# Shaping a minibinder against an mRNA interferase

Target sequence (mRNA interferase, possibly a single domain): MKRAEVWWINFDPSVGGEIRKQRPAVIVSNDAANRFLNRVQVVPLTSSTGKLYPSEAYVTYRSNRSKAMADQLTTVSKKRLIKKSGALSPADMERVAQAVATQLDL

Starting minibinder sequence: GYKWKDVFIKAEKSGDSLKVKVKNKSKTDWAAITFYKGKDEYGVLIVDAGETKTVKGLNAKEIKKISITVYSKNGDVIDEKEVDFYEYFLQ

Here is the predicted structure of the unmutated complex.
Amino acid sequence: MKRAEVWWINFDPSVGGEIRKQRPAVIVSNDAANRFLNRVQVVPLTSSTGKLYPSEAYVTYRSNRSKAMADQLTTVSKKRLIKKSGALSPADMERVAQAVATQLDL
Amino acid sequence: GYKWKDVFIKAEKSGDSLKVKVKNKSKTDWAAITFYKGKDEYGVLIVDAGETKTVKGLNAKEIKKISITVYSKNGDVIDEKEVDFYEYFLQ
Repeated sequence: MKRAEVWWINFDPSVGGEIRKQRPAVIVSNDAANRFLNRVQVVPLTSSTGKLYPSEAYVTYRSNRSKAMADQLTTVSKKRLIKKSGALSPADMERVAQAVATQLDL
Repeated sequence: GYKWKDVFIKAEKSGDSLKVKVKNKSKTDWAAITFYKGKDEYGVLIVDAGETKTVKGLNAKEIKKISITVYSKNGDVIDEKEVDFYEYFLQ
């Protein structure tokens, strides 16, 4: 599990909820933390690419344009990572990092 | 039931509740089954190579469409198919 990887993640462990809250998300935490901790920080992706808010970035995922929503930055246990389904380019990761910095006023 | 590539889907209705069973017979590829409520994504079921999974408690009146996305073990999309879900209520 490394920074820039996109994983399907279970955000809701309830029985009926497990399919409603499974979403692709990009790992944004640094790789030292990713190696040593039982958790990572992620930004969810959506195929709904309407208006772009300041804490969002367009990225290419599965050869299509997606939107990374840094306002939904969250910590997840590694146990919630289901399957790796890609990685973002370095250029897209710079855009995601900028969206995170905007959200967190950094 | 419905079959596309190595993915097999059966649906069962009990009152307003819908149960969907998905079997993935692929030796290497995994699948994501996306359930739609109208035009909106309702939820996704991940079914690994050789897995069978069941989703219970879906609302039969709301789930109209699904899509099946097949991924290689490396996470690349191999193919994708949309399926009209109404036919599963009559079989």

The site is a group of target strands and loops offering the nonpolar side chains of Trp8, Ile19 and Ile82 alongside positively charged Arg62 and Lys83. In the starting complex, the binder's Trp30, Val44 and Ile46 gather around target Trp8, while its Phe35, Tyr42, Leu45 and Val55 meet target Ile19. Binder Asp48 and Glu80 form salt bridges with target Lys83 and Arg62, respectively.

All structures here are models, so every effect on binding is a prediction rather than a measurement. Each trial alters the working design, meaning the best sequence so far, and is compared with it.

## The strand beside target Ile19 and Trp8

Trial 1. How does Y42D+L45I+I46Y affect the starting design?

Prediction: Binding is greatly reduced in the calculation, and the starting design stays. All three positions lie on binder strand 5, where Tyr42 rests against target Ile19 and Arg20, Leu45 against Ile19, and Ile46 against Trp8 and Ile82. The variant cannot be placed reliably, so its contacts are unknown. Aspartate may be too short and polar to replace the ring at 42, or tyrosine too bulky at 46.

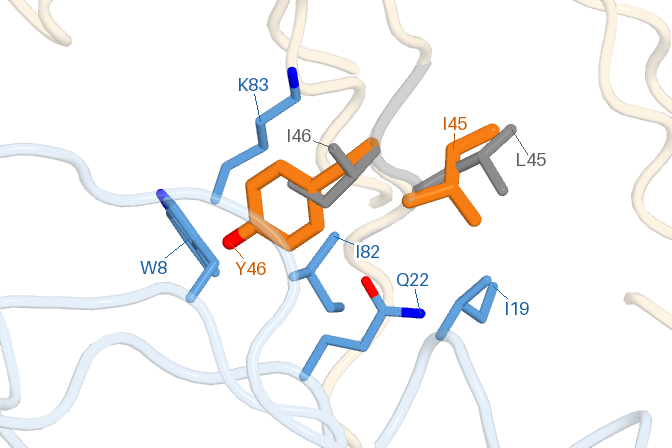
I46Y and L45I are overlaid on the earlier pose near target Trp8, Ile19 and Ile82, with old side chains gray, new ones orange and target residues blue. Only one of the repeated predictions is pictured each time, with dashes for its possible hydrogen bonds; the text follows the consensus of the predictions, so the two can differ.

Trial 2. What follows from Y42W+I46W+E80Y?

Prediction: The modelled interaction gets much weaker, and the substitutions are dropped. No dependable pose emerges. Tryptophan enlarges both strand 5 side chains, and tyrosine on strand 8 removes the charge that pairs binder Glu80 with target Arg62. Crowding at binder position 46 would fit both trials so far, but neither tests it alone.

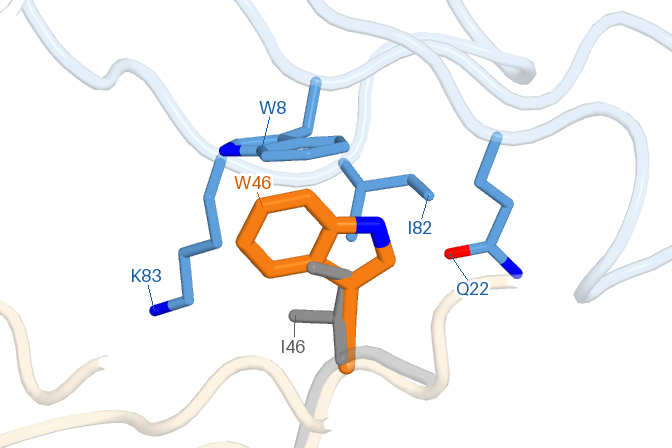
I46W is overlaid on the earlier pose beside target Trp8, Gln22, Ile82 and Lys83.

Trial 3. Where does E41D+V44A+L45N leave the design?

Prediction: Predicted affinity is lower, so the working design is kept. Binder Glu41 only grazes target Ser47, but Val44 touches target Trp8 and makes a backbone hydrogen bond with Ile19, which Leu45 also contacts. Alanine and asparagine offer less nonpolar surface to these partners. That is a plausible cost, although the variant's position is too uncertain to check it.

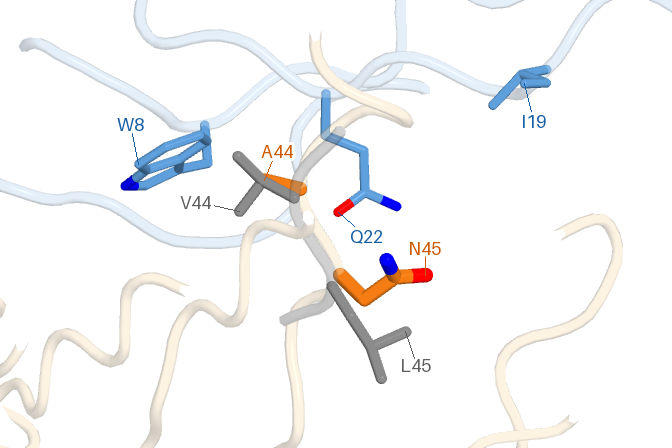
V44A and L45N are shown with target Trp8, Ile19 and Gln22.

## Around target Arg62

Trial 4. How does the calculation treat Y71L+N74D+V77I?

Prediction: It is strongly disfavored and is set aside. Binder Tyr71, on strand 7, hydrogen-bonds to target Arg62 and lies against both Arg62 and Ser85. In the following loop, Asn74 skims target Lys84 and Val77 touches Arg62. Leucine lacks tyrosine's flat ring and hydroxyl, a possible reason why the model finds no convincing placement.

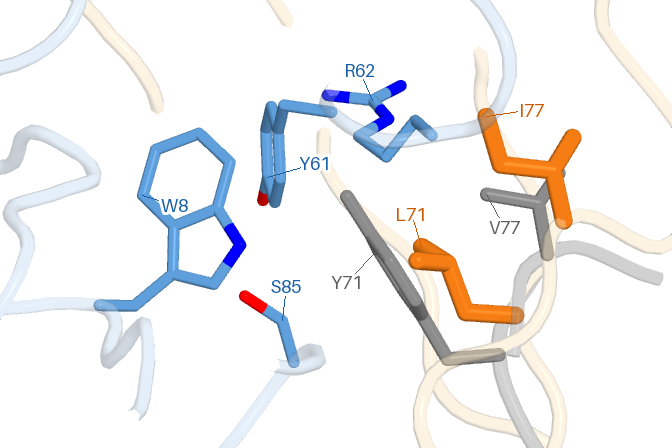
Y71L and V77I are shown near target Trp8, Tyr61, Arg62 and Ser85.

Trial 5. What does T34E+Y36F do?

Prediction: Predicted binding is greatly improved, and this becomes the working design. Neither original residue, both on binder strand 4, has a steady target contact. Glu34 now lies along target Trp8 and forms a salt bridge with Arg62, while Phe36 remains out of contact. Glutamate seems well suited here, with methylene groups for the ring and a terminal charge for the arginine, though Phe36 could contribute indirectly.

Elsewhere, binder Glu41 gains hydrogen bonds to target Ser47 and Val44 reaches target Gln22. Binder Leu45 and Asp48 lose their close packing with target Ile19 and Lys83, respectively.

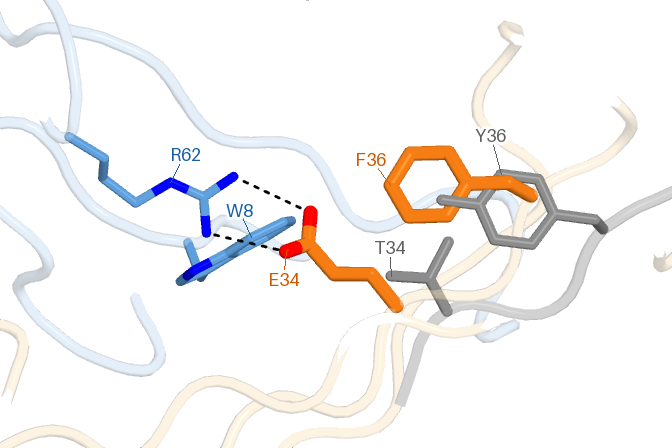
T34E and Y36F are shown with target Trp8 and Arg62.

## The Ile19 patch and the wider contact face

Trial 6. What is the effect of L45M+V55A+V83L?

Prediction: The modelled interaction gets stronger, and all three substitutions are carried forward. Binder Leu45 now only brushes target Ile19, whereas the longer, flexible Met45 settles against it. On strand 6, Ala55 keeps the Ile19 contact that valine makes. Position 83, on binder strand 8, has no steady contact with either side chain. A better fit around Ile19 is a reasonable inference, but the credit is shared.

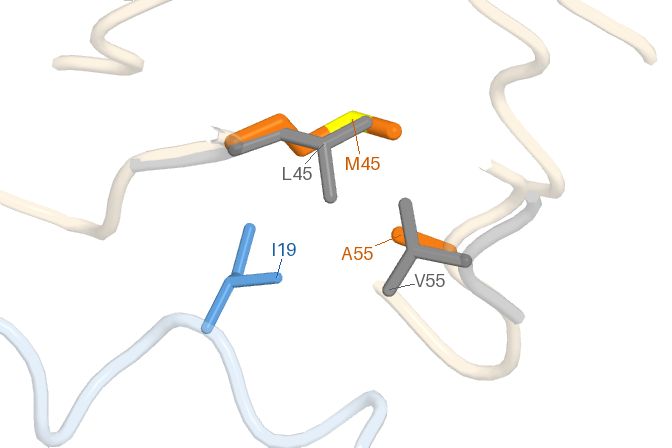
V55A and L45M are shown beside target Ile19.

Trial 7. How does V44T+T69S+Y71F compare?

Prediction: Predicted binding is reduced, leaving the working design as it is. Binder Thr44 retains valine's contacts with target Trp8 and Gln22, shifts its backbone pairing from Ile19 to Arg20, and adds hydrogen bonds with Gln22. Ser69, on strand 7, hydrogen-bonds to target Arg62, which Thr69 only grazes. Phe71 keeps its packing but cannot make tyrosine's hydrogen bond to Arg62.

Binder Asp40 and Glu41 also lose hydrogen bonds to the target's Thr46–Ser48 stretch, while Glu41 gains a salt bridge with Arg23. The missing Tyr71 hydroxyl may matter, but these mixed changes do not identify a cause.

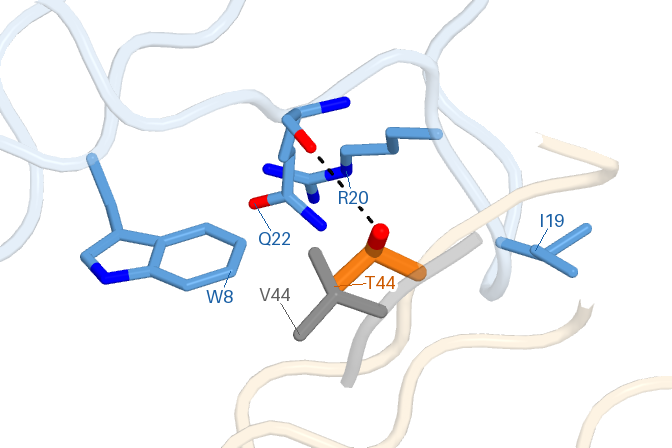
V44T is shown among target Trp8, Ile19, Arg20 and Gln22.

Trial 8. What happens with W30Q+D48P?

Prediction: Computed affinity is far lower, and neither substitution is kept. Binder Trp30, on strand 4, spans target Trp8, Lys83 and Ser85, and loop residue Asp48 pairs with Lys83. Glutamine gives up the broad aromatic surface, while proline removes the charge and constrains the loop. Either could explain why the variant has no trustworthy pose.

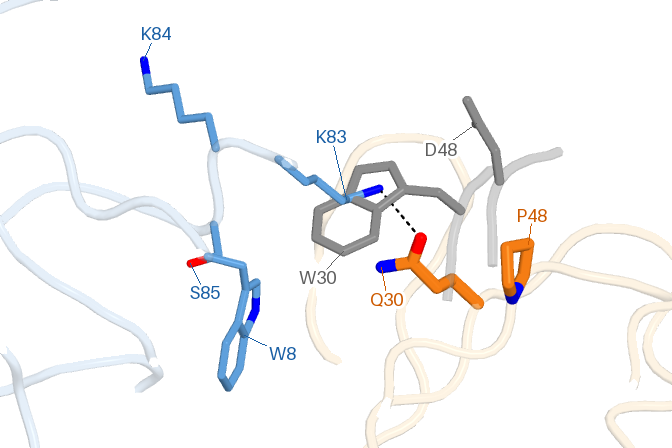
W30Q and D48P are shown near target Trp8, Lys83, Lys84 and Ser85.

Trial 9. What does the model make of E34N+E41P?

Prediction: The pair is heavily disfavored by the calculation and is discarded. Binder Asn34, shorter than glutamate and neutral, hardly reaches target Trp8 and loses the Arg62 salt bridge. Pro41 gives up hydrogen bonds to target Thr46 and Ser47 and may also disturb strand 5. Binder Thr69 and Glu80 pick up polar contacts with Arg62, apparently without making up the loss.

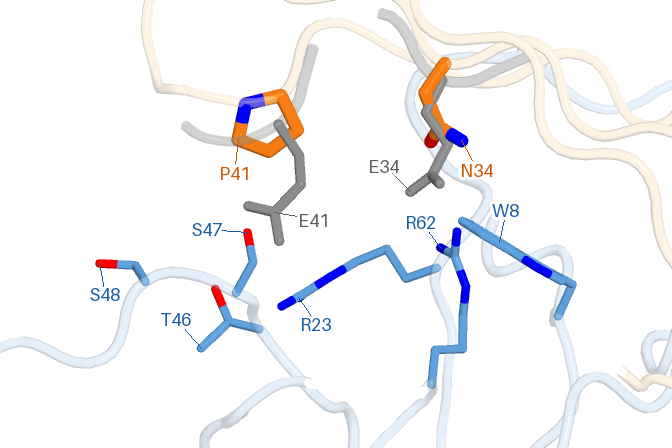
E41P and E34N are shown with target Trp8, Thr46, Ser47 and Arg62.

Trial 10. How does V44T+V77F fare?

Prediction: Predicted binding is essentially unchanged, so the working design stays. Binder Thr44 again bonds with target Arg20 and Gln22, and the larger Phe77 extends the loop's contact from target Arg62 to Ser63. Binder Ala32 gains contact with target Trp8, and Ile46 with Gln22. However, binder Asp40 and Glu41 lose hydrogen bonds to the target's Thr46–Ser48 stretch, so gains and losses may cancel.

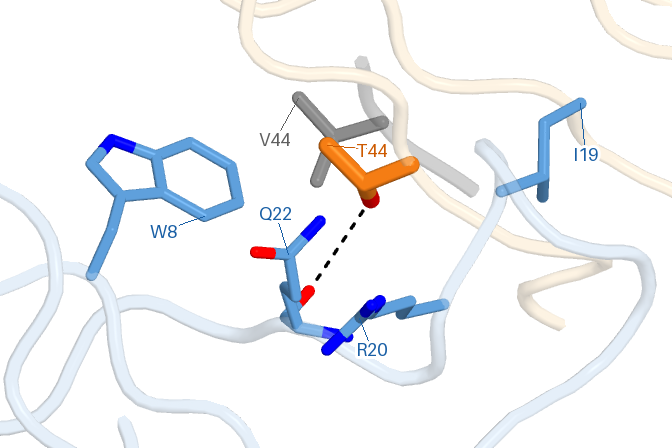
V44T is shown with target Trp8, Ile19, Arg20 and Gln22.

Trial 11. What results from E34Q+D40E+E41K?

Prediction: The modelled interaction gets weaker, and the variant is not adopted. Binder Gln34 still lies against target Trp8 but has no charge to pair with Arg62. Glu40 loses aspartate's hydrogen bond to target Ser48. Lys41 trades the bonds to target Thr46 and Ser47 for glancing contact with Trp8 and Pro24. Losing negative charge probably suits this arginine-rich site poorly.

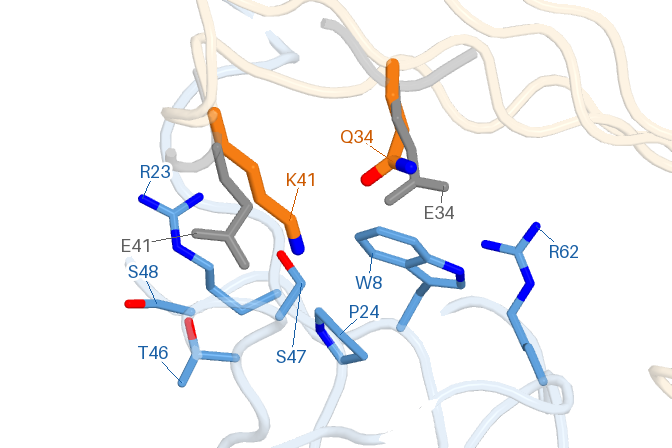
E41K and E34Q are shown near target Trp8, Arg23, Pro24, Ser47 and Arg62.

Trial 12. How does the design respond to W30F+A32V+E34Q?

Prediction: Predicted affinity is much lower, and the working design stands. On binder strand 4, Phe30 keeps target Lys83 but loses Trp8 and Ser85. Val32 meets Trp8 more fully than alanine does, and Gln34 stays against Trp8 while replacing the Arg62 salt bridge with a hydrogen bond. The smaller ring and lost charge are both plausible causes. Binder Asp40 and Glu41 lose hydrogen bonds as well.

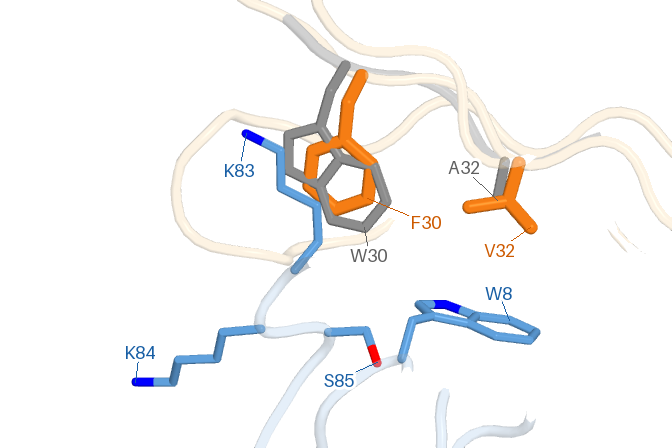
W30F and A32V are shown beside target Trp8, Lys83, Lys84 and Ser85.

## Contacts with target Gln22, Ile19 and Arg62

Trial 13. What is the outcome of V44T+V77F+E80L?

Prediction: Predicted binding is improved, and this becomes the working design. Binder Thr44 and Phe77 make the same contacts as in trial 10, whose sequence differs only at position 80, so E80L accounts for the difference in this background. In the preceding working design, binder Glu80 has no steady target contact, whereas Leu80 lies against target Arg62. Arginine has a hydrocarbon stem as well as a charged tip. With binder Glu34 already supplying a countercharge, nonpolar contact may be more useful than another acid.

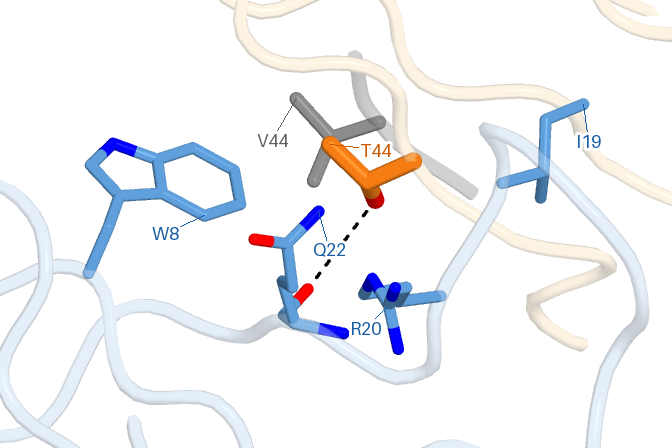
V44T is shown next to target Trp8, Ile19, Arg20 and Gln22.

Trial 14. What comes of I46V+A55Y+L58R?

Prediction: The modelled interaction gets far weaker, and the set is rejected. Binder Val46 keeps target Trp8 and Ile82 but trades its packing against Gln22 for a backbone hydrogen bond. On strand 6, Tyr55 only skims target Ile19, and Arg58 loses leucine's contact with it. Binder Thr44 also loses backbone bonds to target Arg20 and Gln22. A bulky ring and a charge may disrupt the nonpolar patch enough to shift the neighboring strand.

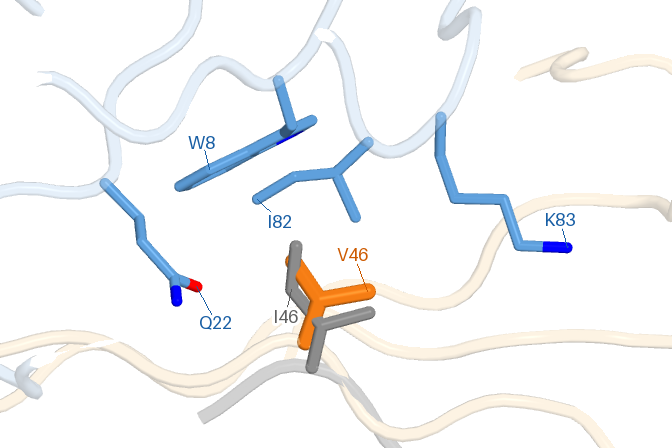
I46V is shown with target Trp8, Gln22, Ile82 and Lys83.

Trial 15. How is W30Q+L58Y+Y71L judged?

Prediction: The calculation strongly disfavors it, so nothing is carried forward. Binder Tyr71 now hydrogen-bonds to target Trp8 and Tyr61 and, like Trp30, rests against Trp8 and Ser85. Both rings are removed, and the leucine touching target Ile19 becomes a larger tyrosine. The variant's placement is unresolved, but the result agrees with the earlier trials containing W30Q or Y71L.

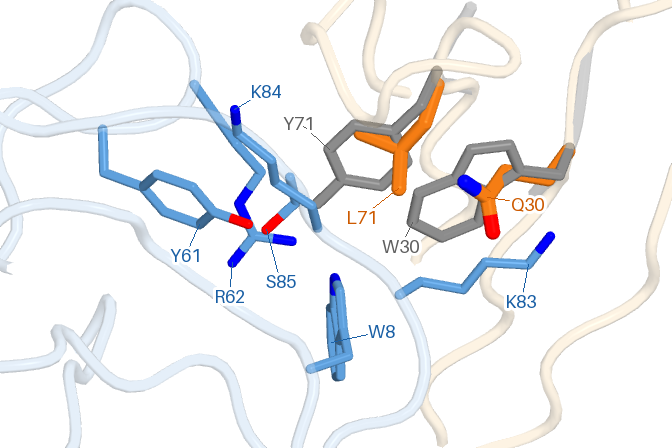
Y71L and W30Q are overlaid on the earlier pose near target Trp8, Tyr61, Lys83 and Ser85.

Trial 16. What effect does Y42M+L58V+F77H have?

Prediction: Computed affinity is lower, and the working design is retained. Binder Met42 loses tyrosine's faint contact with target Lys21, and the shorter Val58 scarcely reaches target Ile19. His77 keeps target Arg62 but loses Ser63, and the backbone bond between binder Gly75 and target Gly86 disappears. Several small losses of contact probably add up.

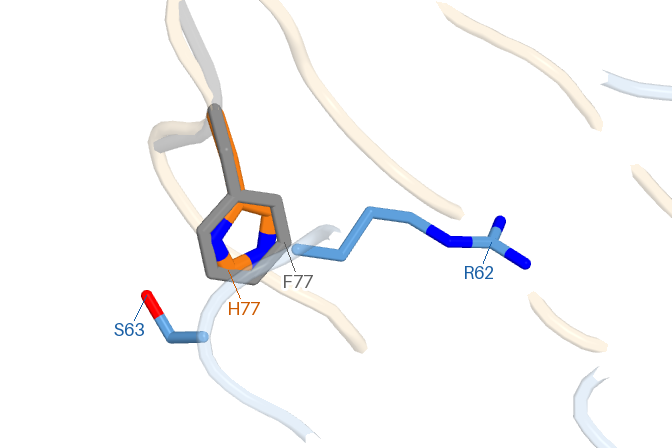
F77H is shown beside target Arg62 and Ser63.

## What this target wants from a binder

The best design comes from trial 13. It carries T34E+Y36F+V44T+L45M+A55 in place of Val55, together with V77F+E80L+V83L. Its interface is modelled with confidence, and its predicted binding is greatly improved over the start.

Final minibinder sequence: GYKWKDVFIKAEKSGDSLKVKVKNKSKTDWAAIEFFKGKDEYGTMIVDAGETKTAKGLNAKEIKKISITVYSKNGDFIDLKELDFYEYFLQ

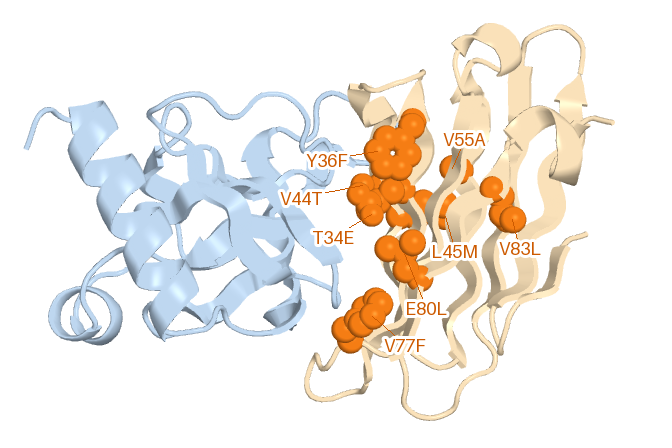
The whole final complex shows the target in pale blue, the binder in pale orange and the side chains that differ from the start as orange spheres.

The predictions favor close packing around target Trp8, supplied by the binder's large Trp30, small Ala32, branched Ile46 and hydrogen-bonding Tyr71. Beside target Ile19, they favor a nonpolar patch of Phe35, Met45, Ala55 and Leu58. Binder Thr44 hydrogen-bonds with target Arg20 and Gln22, though it brings no demonstrated gain alone.

At target Arg62, the models prefer one well-placed acid, binder Glu34, accompanied by nonpolar Phe77 and Leu80. Binder Glu41 and Asp48 supply countercharges for target Arg23 and Lys83.

The calculations disfavor variants that neutralize binder position 34, shrink the rings at 30 or 71, remove the acids at 41 or 48, put aromatic bulk at 46 or 55, or replace Leu58. Because those substitutions come in groups, each warning is an inference about a position and still needs a test of its own.